The target is FYVE, RhoGEF and PH domain-containing protein 5-like isoform X1, from Notothenia coriiceps.

Target sequence: MSITQVTVTEEGSISGALQRSKKTKRNWKKLWFLLRDKVLYTYRVQEEKVASESLPLLGFTVKLPEKQWGEEEANVFQLYHKNTLYYSFRAEDTYTAERWVNAMEEATVL

Starting minibinder: EAEEFLYKFKVDDEDDYEEAMAFAFELAEEIEEENPGKEVSYFMFYDEDENTFEFKVLVYDEDEEENQ

Backbone model:
């Protein structure tokens, strides 16, 4: 039984599971993310102590997908750098998606 | 055992930052294409105090996990 599902870091960071796909491939992979100090850390599983990726969000744009993604993809949000889509994320529900979008948007600027 | 690649860019303006980020993602794609089946970790950091963009790549020799 996990005891960490309500762990919140002291700086207002957000963490949790999201599905991620590169660009629009819809090859969703469930990963654990931590957004802290405007850096998005990626872990292969929640139990890992060492991140496998880090990405500073400064300069990215958070966008919601175009309507062609359909209603069931309402929990999807995307990271663009300039005119290039790099990642798509899918949350388990709308509240989770909105929390991540708000947090990531805040991290995209200094 | 992992091979480590480290890149560090001094960033004087937004154009420098954008170039470093684009370079990092282009390199990441190239590394993945050249290392099919290997696990690759990417670490990008921007240090606003030092105005530096750092990009580290670890390529692991874990090609046995596809043995299913």
């Amino acid at each position: 039984m996990s005891i960490t599902q309500v762990t919140v870091t002291e700086e207002g960071s957000i963490s949790g599971a999201l599905q991620r796909s590169k660009k629009t491939k819809r090859n969703w992979k469930k990963l654990w993310f931590l957004l802290r100090d405007k850096v998005l850390y990626t872990y292969r599983v929640q139990e890992e102590k060492v991140a496998s990726e880090s990405l500073p969000l400064l300069g990215f744009t958070v966008k919601l997908p175009e309507k062609q993604w359909g209603e069931e993809e309402a929990n999807v949000f995307q990271l663009y750098h300039k005119n290039t889509l790099y990642y798509s994320f899918r949350a388990e529900d709308t509240y989770t998606a909105e929390r991540w979008v708000n947090a990531m948007e805040e991290a995209t600027v200094l | 055992e992992a091979e480590e690649f480290l890149y560090k860019f001094k960033v004087d303006d937004e154009d420098d930052y954008e170039e470093a980020m684009a370079f990092a993602f282009e390199l990441a794609e190239e590394i993945e294409e050249e290392n099919p089946g290997k696990e690759v970790s990417y670490f990008m950091f921007y240090d606003e105090d030092e105005n530096t963009f750092e990009f580290k790549v670890l390529v692991y020799d874990e090609d046995e996990e596809e043995n299913q």

The structures and the effects of every edit are inferred by computation, not measured.

The first mutant carries Phe25Met, Glu39Arg and Phe45Tyr. The binder's helical Phe25 rests on target Leu55, Phe60, Tyr86 and Tyr87. In its second strand, Glu39 pairs with target Arg44, and Phe45 touches target Tyr41 and Ser54. Binding is predicted to worsen against the reference (the best design so far, here the starting one), so the edits are dropped. Met25 trades target Leu55 and Tyr87 for His81, and Tyr45 only grazes the target. Arg39 replaces a salt bridge with neighbouring positive charges, a plausible penalty.

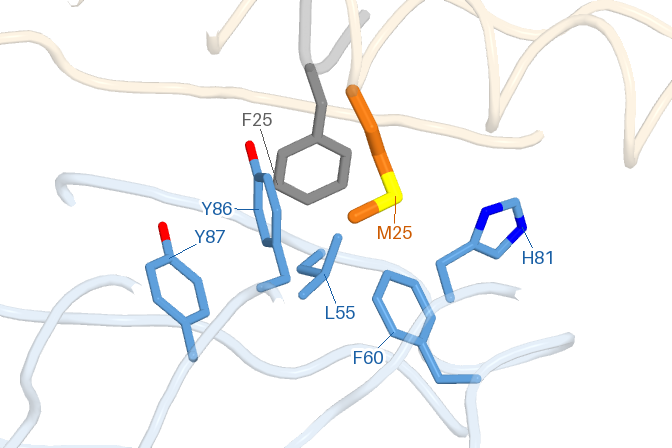
Phe25Met beside target Leu55, Phe60, His81, Tyr86 and Tyr87, with the old side chain gray, the new one orange and the target's residues blue. These views use one predicted model apiece and draw its polar contacts as dashes; only those that persist from model to model count as bonds in the text.

Tyr17Leu and Phe25Trp alter two residues of the binder's first helix. Tyr17 lies against target Leu58 and hydrogen-bonds to its backbone, while Phe25 occupies the hydrophobic patch around target Phe60. The pair is predicted to reduce affinity greatly. No reliable bound arrangement emerges, so the cause is uncertain, but leucine lacks tyrosine's hydroxyl and tryptophan may be too bulky.

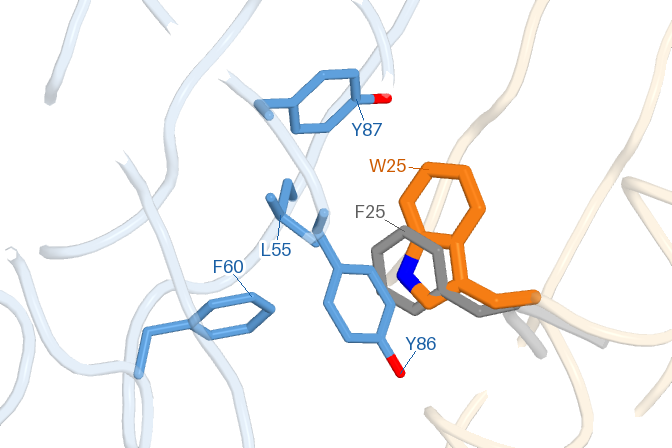
Phe25Trp with target Leu55, Phe60, Tyr86 and Tyr87.

The next mutant combines Tyr17Leu, Tyr42Gln and Phe45Ile. Binder Tyr17 and Phe45 touch target Leu58 and Tyr41, respectively, while Tyr42 lies on target Glu53 and forms backbone hydrogen bonds with Ser52 and Ser54. Interaction is expected to be strongly disfavoured. Gln42 gains a hydrogen bond to target Tyr87 but loses the one to Ser52. Leu17 finds no lasting contact and Ile45 very little, suggesting that these smaller side chains fall short of the surface.

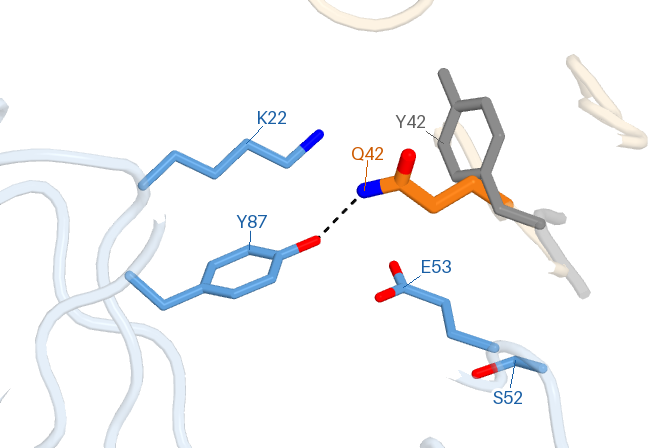
Tyr42Gln with target Lys22, Ser52, Glu53 and Tyr87.

Phe43Met and Phe53Tyr change the binder's second and third strands. Phe43 covers target Ala51, Ser52 and Glu53, whereas Phe53 just brushes target Pro56. This sequence is predicted to bind far more loosely. Its placement is too uncertain to yield contacts, and either edit could be responsible.

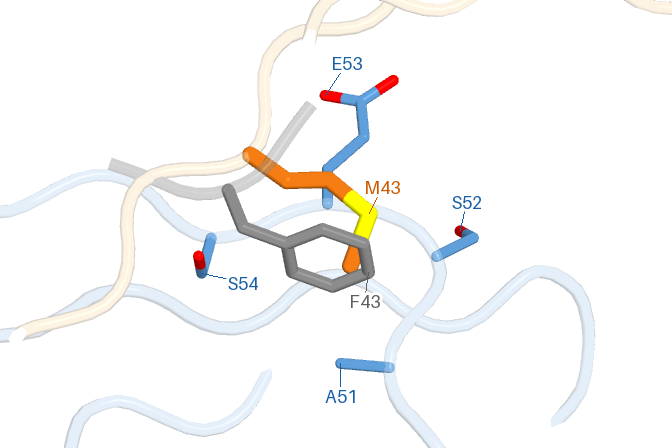
Phe43Met with target Ala51, Ser52, Glu53 and Ser54.

Tyr42Leu removes the binder's ring from target Glu53, and Glu66Leu replaces a loop residue with no stable partner. Predicted affinity is higher, and this mutant becomes the reference. Leu42 keeps only the backbone bond to target Ser54, Leu66 grazes target Arg44, and binder Tyr17 reaches target His81. Binder Glu39 and Phe45 lose some packing, so the contacts do not readily explain the gain.

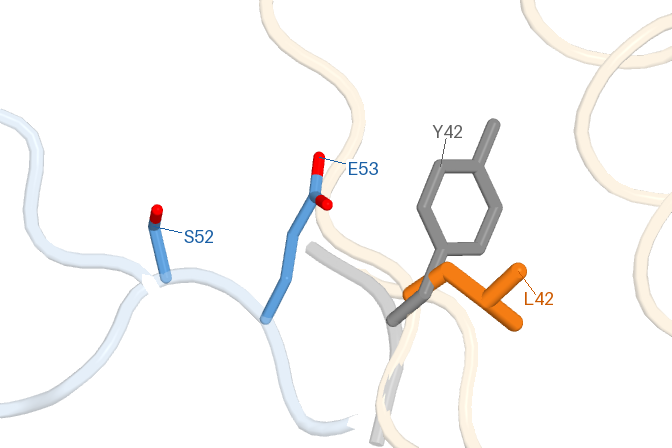
Tyr42Leu with target Ser52 and Glu53.

Leu42Asn, Met44Phe and Gln68Trp come next. Binder Leu42 and Met44 both bond to target Ser54 through their backbones, Met44 also rests on target Leu55 and Pro56, and the terminal Gln68 touches target Val50. Modelled binding deteriorates sharply. All three replacements keep these contacts, but binder Tyr17 leaves target His81 and Tyr46 leaves target Leu58. A rigid ring at 44 may displace its neighbours, and asparagine is generally poor in strands.

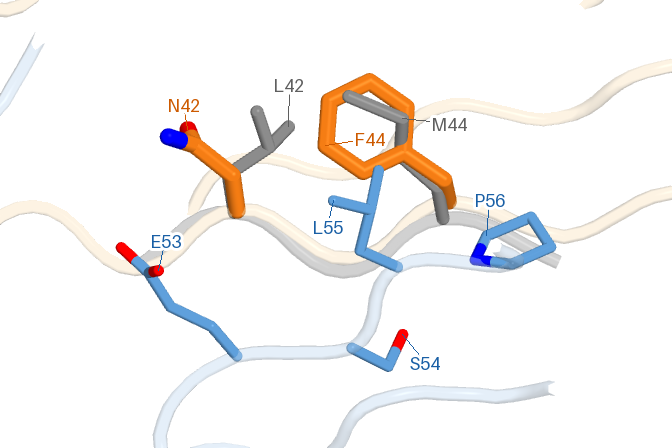
Met44Phe and Leu42Asn with target Glu53, Ser54, Leu55 and Pro56.

Met44Phe returns with Phe45Leu and Glu65Asp. Binder Met44 pairs with the target strand at Ser54, Phe45 lightly touches that serine, and the loop residue Glu65 skims target Arg44. Binding is predicted to worsen. Asp65 behaves like its predecessor and Leu45 loses contact. Phe44 gives up a backbone-to-backbone bond with target Ser54, while binder Ser41 shifts from target Ser52 to Glu53, suggesting disturbed strand pairing.

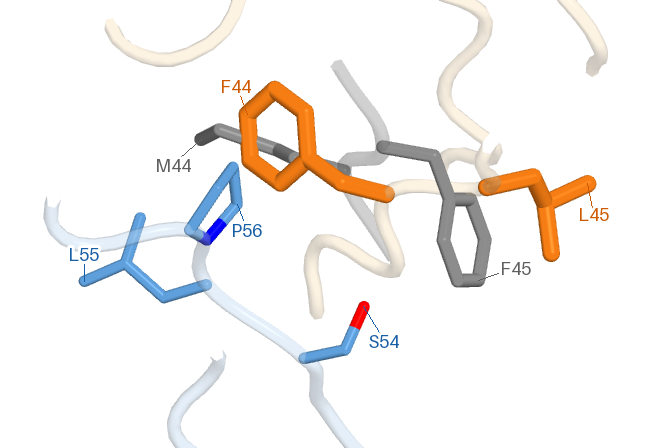
Met44Phe and Phe45Leu with target Ser54, Leu55 and Pro56.

Phe25Tyr adds a hydroxyl to the binder ring on the hydrophobic patch. With it come Leu66Tyr and Gln68Ile, at loop positions near target Arg44 and Val50. In the prediction, this is a strongly affinity-reducing change. No dependable complex is obtained. Burying an unpaired hydroxyl could be costly, although the loop edits cannot be excluded.

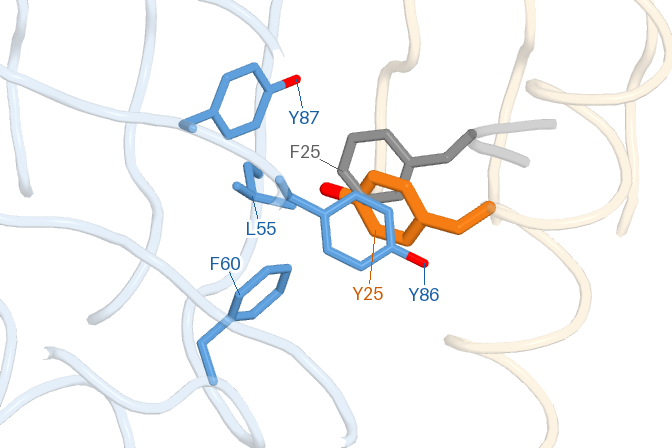
Phe25Tyr with target Leu55, Phe60, Tyr86 and Tyr87.

Glu18Leu, Glu39Ser and Glu65Ala remove three of the binder's acids. Helical Glu18 lies against target His81 and Lys82, Glu39 now pairs with target Lys29, and Glu65 skims target Arg44. Interaction should be heavily disfavoured, according to the prediction. Leu18 retains its packing, but Ser39 and Ala65 lose touch with the target. Less attraction to these basic residues is a likely explanation.

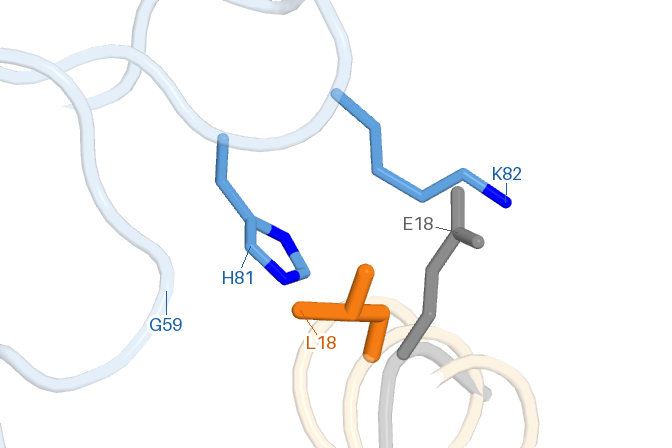
Glu18Leu with target Gly59, His81 and Lys82.

Another mutant combines Glu18Asp, Leu42Lys and Phe43Tyr. In the reference, Glu18 touches target His81 and Lys82, Leu42 bonds to the backbone of target Ser54, and Phe43 covers target Ala51 through Glu53. The new sequence is predicted to bind more tightly and becomes the reference. Asp18 hydrogen-bonds to target His81 and forms a salt bridge with Lys82. Lys42 restores the backbone bond to target Ser52 and hydrogen-bonds to Tyr87. Tyr43 keeps the ring's packing and adds a hydrogen bond to the backbone of target Ala51. Each edit supplies polar contacts, so all may contribute.

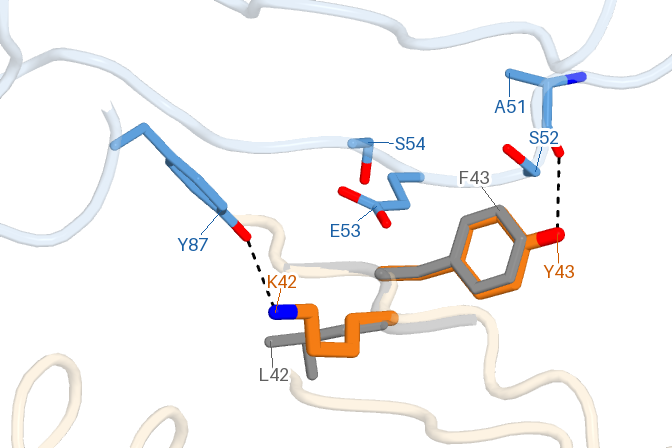
Phe43Tyr and Leu42Lys with target Ala51, Ser52, Glu53, Ser54 and Tyr87.

Ala22Ser and Phe25Leu both fall in the binder's helix, where Ala22 grazes target Tyr86 and Phe25 spans the hydrophobic patch. Predicted affinity is similar, and the reference stays. Leu25 touches target Phe60, His81 and Tyr86, and Ser22 hydrogen-bonds to His81 as binder Asp18 lets go of it. New salt bridges, from binder Glu29 to target Lys23 and binder Lys42 to target Glu53, may offset the losses.

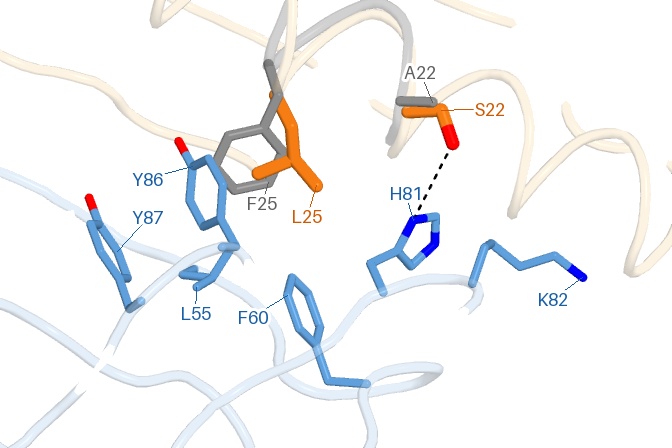
Phe25Leu and Ala22Ser with target Leu55, Phe60, His81, Lys82, Tyr86 and Tyr87.

Glu29Asp, Tyr43Leu and Met44Ala shorten three binder side chains. Helical Glu29 has no regular partner, Tyr43 covers target Ala51 through Glu53, and Met44 rests on target Pro56. Computed binding deteriorates. Asp29 gains a salt bridge to target Lys23, but Leu43 touches only target Glu53. Ala44 keeps the backbone bonds and the Pro56 contact, yet binder Phe25 leaves target Phe60, hinting at looser packing.

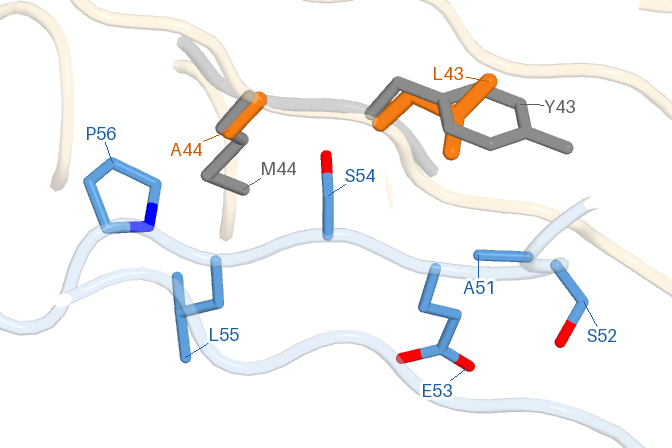
Tyr43Leu and Met44Ala with target Ala51 through Pro56.

Glu39Asp, Tyr43Trp and Glu62Pro follow. Binder Glu39 and the loop residue Glu62 make glancing contact with target Lys29 and Arg44, respectively, and Tyr43 bonds to target Ala51. Binding is expected to worsen. Trp43 keeps that bond and extends to target Ser54, while Asp39 brushes target Arg44. Pro62 makes no lasting contact and binder Leu66 leaves target Ser52, so an altered loop might outweigh the larger ring's coverage.

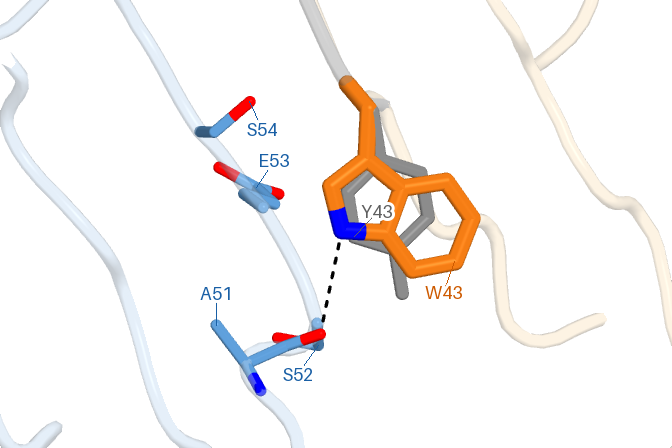
Tyr43Trp with target Ala51, Ser52, Glu53 and Ser54.

Glu32Asp shortens a helical binder residue paired with target Lys22, and Met44Ala trims the side chain on target Pro56. The mutant is predicted to be affinity-reducing. Both positions keep their contacts, but binder Phe25 moves off target Leu55, Phe60 and Tyr87 toward Lys23. Both Ala44 mutants thus disturb Phe25, which suggests that methionine helps seat the helix.

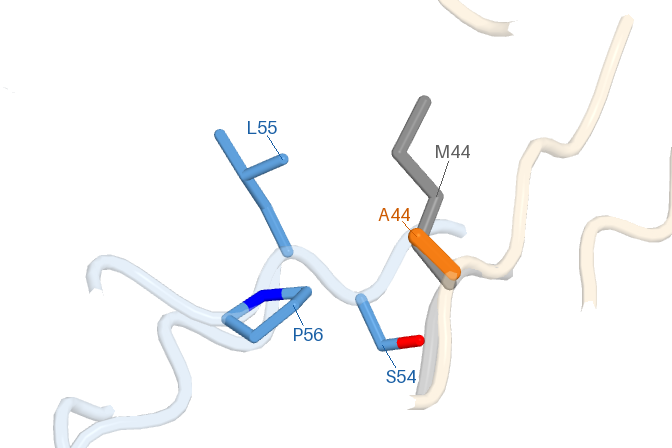
Met44Ala with target Ser54, Leu55 and Pro56.

Glu19Asn changes a helical binder position with no stable target contact. It accompanies Phe25Leu, on the hydrophobic patch, and Tyr43Leu, over target Ala51 through Glu53. Interaction is expected to be essentially unaffected, and the reference stands. Asn19 stays unengaged, Leu25 touches target Phe60, His81 and Tyr86, and Leu43 touches only target Glu53. Binder Tyr17 and Asp18 lose hydrogen bonds, but the salt bridges to target Lys23 and Glu53 reappear and may compensate. Leucine at 43 is therefore tolerable in some settings.

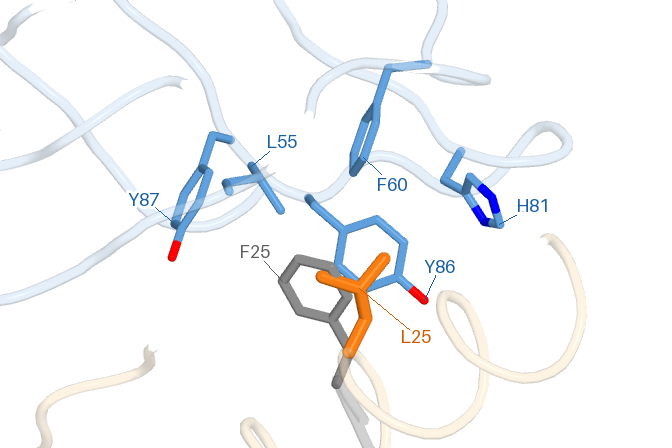
Phe25Leu with target Leu55, Phe60, His81, Tyr86 and Tyr87.

Tyr17Phe and Tyr46His replace the two binder tyrosines on target Leu58, while Met44Arg changes the residue on target Pro56. This sequence is modelled as binding more loosely. Phe17 loses the hydrogen bond, and both it and His46 only graze target Leu58. The new arginine keeps the backbone bonds and touches target Leu55 and Pro56, but a charge probably suits those nonpolar neighbours poorly.

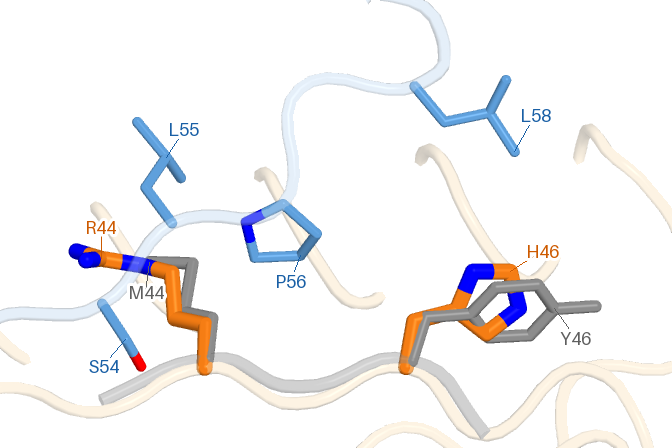
Met44Arg and Tyr46His with target Ser54, Leu55, Pro56 and Leu58.

Phe25Ile revisits the hydrophobic patch, alongside Ser41Gly and Leu66Phe. Binder Ser41 and Leu66 both touch target Ser52, with Ser41 also hydrogen-bonding to its backbone. Computed affinity is similar to that of the reference, which is retained. Gly41 loses that bond, and Phe66 brushes target Arg44. Ile25 makes the same contacts as leucine did, with the same added salt bridges, so a branched aliphatic residue seems acceptable here.

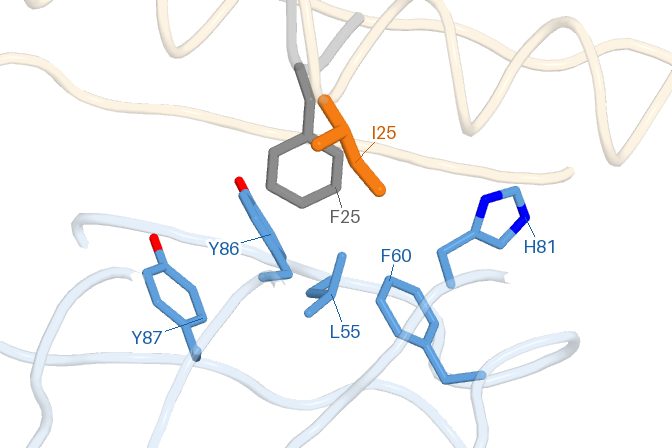
Phe25Ile with target Leu55, Phe60, His81, Tyr86 and Tyr87.

Phe45Leu and Tyr46Leu remove the binder's rings from target Ser54 and Leu58, and Glu48Asp shortens a loop residue near target Leu110. Predicted binding remains comparable, and the edits are not kept. Leu45 and Asp48 lose contact, and Leu46 only skims target Leu58. These positions may be peripheral, or new binder contacts with target Lys29 and Arg44 may make up the difference.

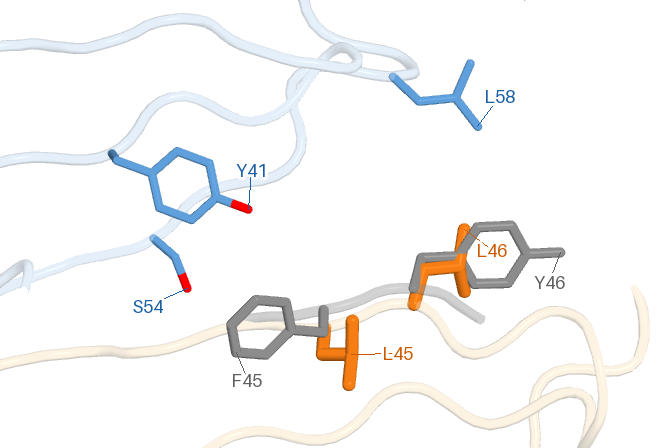
Phe45Leu and Tyr46Leu with target Tyr41, Ser54 and Leu58.

Asp18Leu, Glu39Gln and Tyr43Met alter the binder residues facing target His81 and Lys82, Lys29, and Ala51, respectively. Binding is predicted to worsen. Gln39 rests on target Arg44, and Leu18 and Met43 still pack against the target. However, the hydrogen bonds to target His81 and Ala51 and the salt bridge to Lys82 are gone, and packing alone apparently does not replace them.

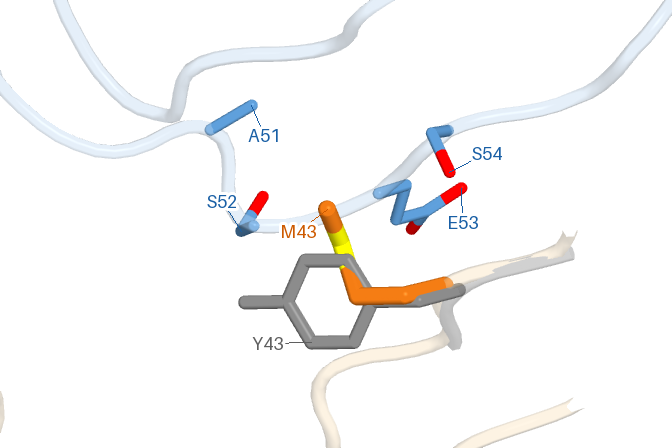
Tyr43Met with target Ala51, Ser52, Glu53 and Ser54.

The best design carries Glu18Asp, Tyr42Lys, Phe43Tyr and Glu66Leu. It is predicted to bind far better than the starting minibinder, with a confidently modelled interface.

Final sequence: EAEEFLYKFKVDDEDDYDEAMAFAFELAEEIEEENPGKEVSKYMFYDEDENTFEFKVLVYDEDEELNQ

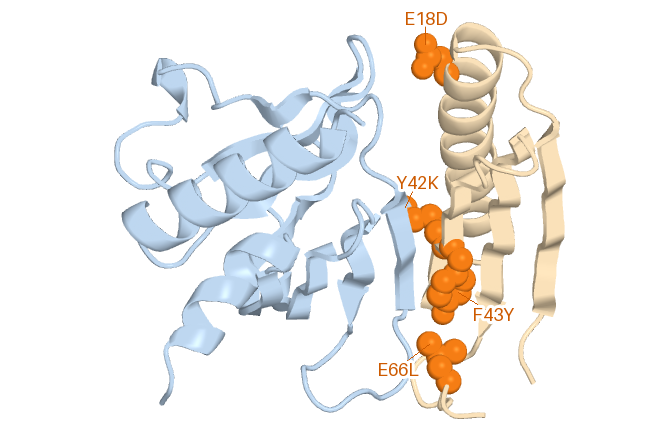
The whole final complex, with the target pale blue, the binder pale orange and the side chains that differ from the start as orange spheres.

Because the edits come in groups, preferences at single positions remain inferences. The predictions favour a binder strand at positions 41 to 44 that pairs with target Ser52 through Ser54. Along it, they favour Lys42 reaching target Tyr87, Tyr43 bonding to target Ala51, and Met44 on target Pro56. Every mutant with phenylalanine, alanine or arginine at 44 fares worse, whereas 45 and 46 can accept leucine.

On the binder's helix, the predictions favour Tyr17 against target Leu58, an acid at 18 beside target His81 and Lys82, and an acid at 32 opposite target Lys22. Binder Met21 and Phe25 cover the hydrophobic patch around target Leu55 and Phe60, with leucine or isoleucine tolerated at 25. The choices to avoid, on this computed evidence, are tryptophan or tyrosine at 25, loss of the tyrosine at 17, and removal or reversal of negative charge facing the target's basic residues.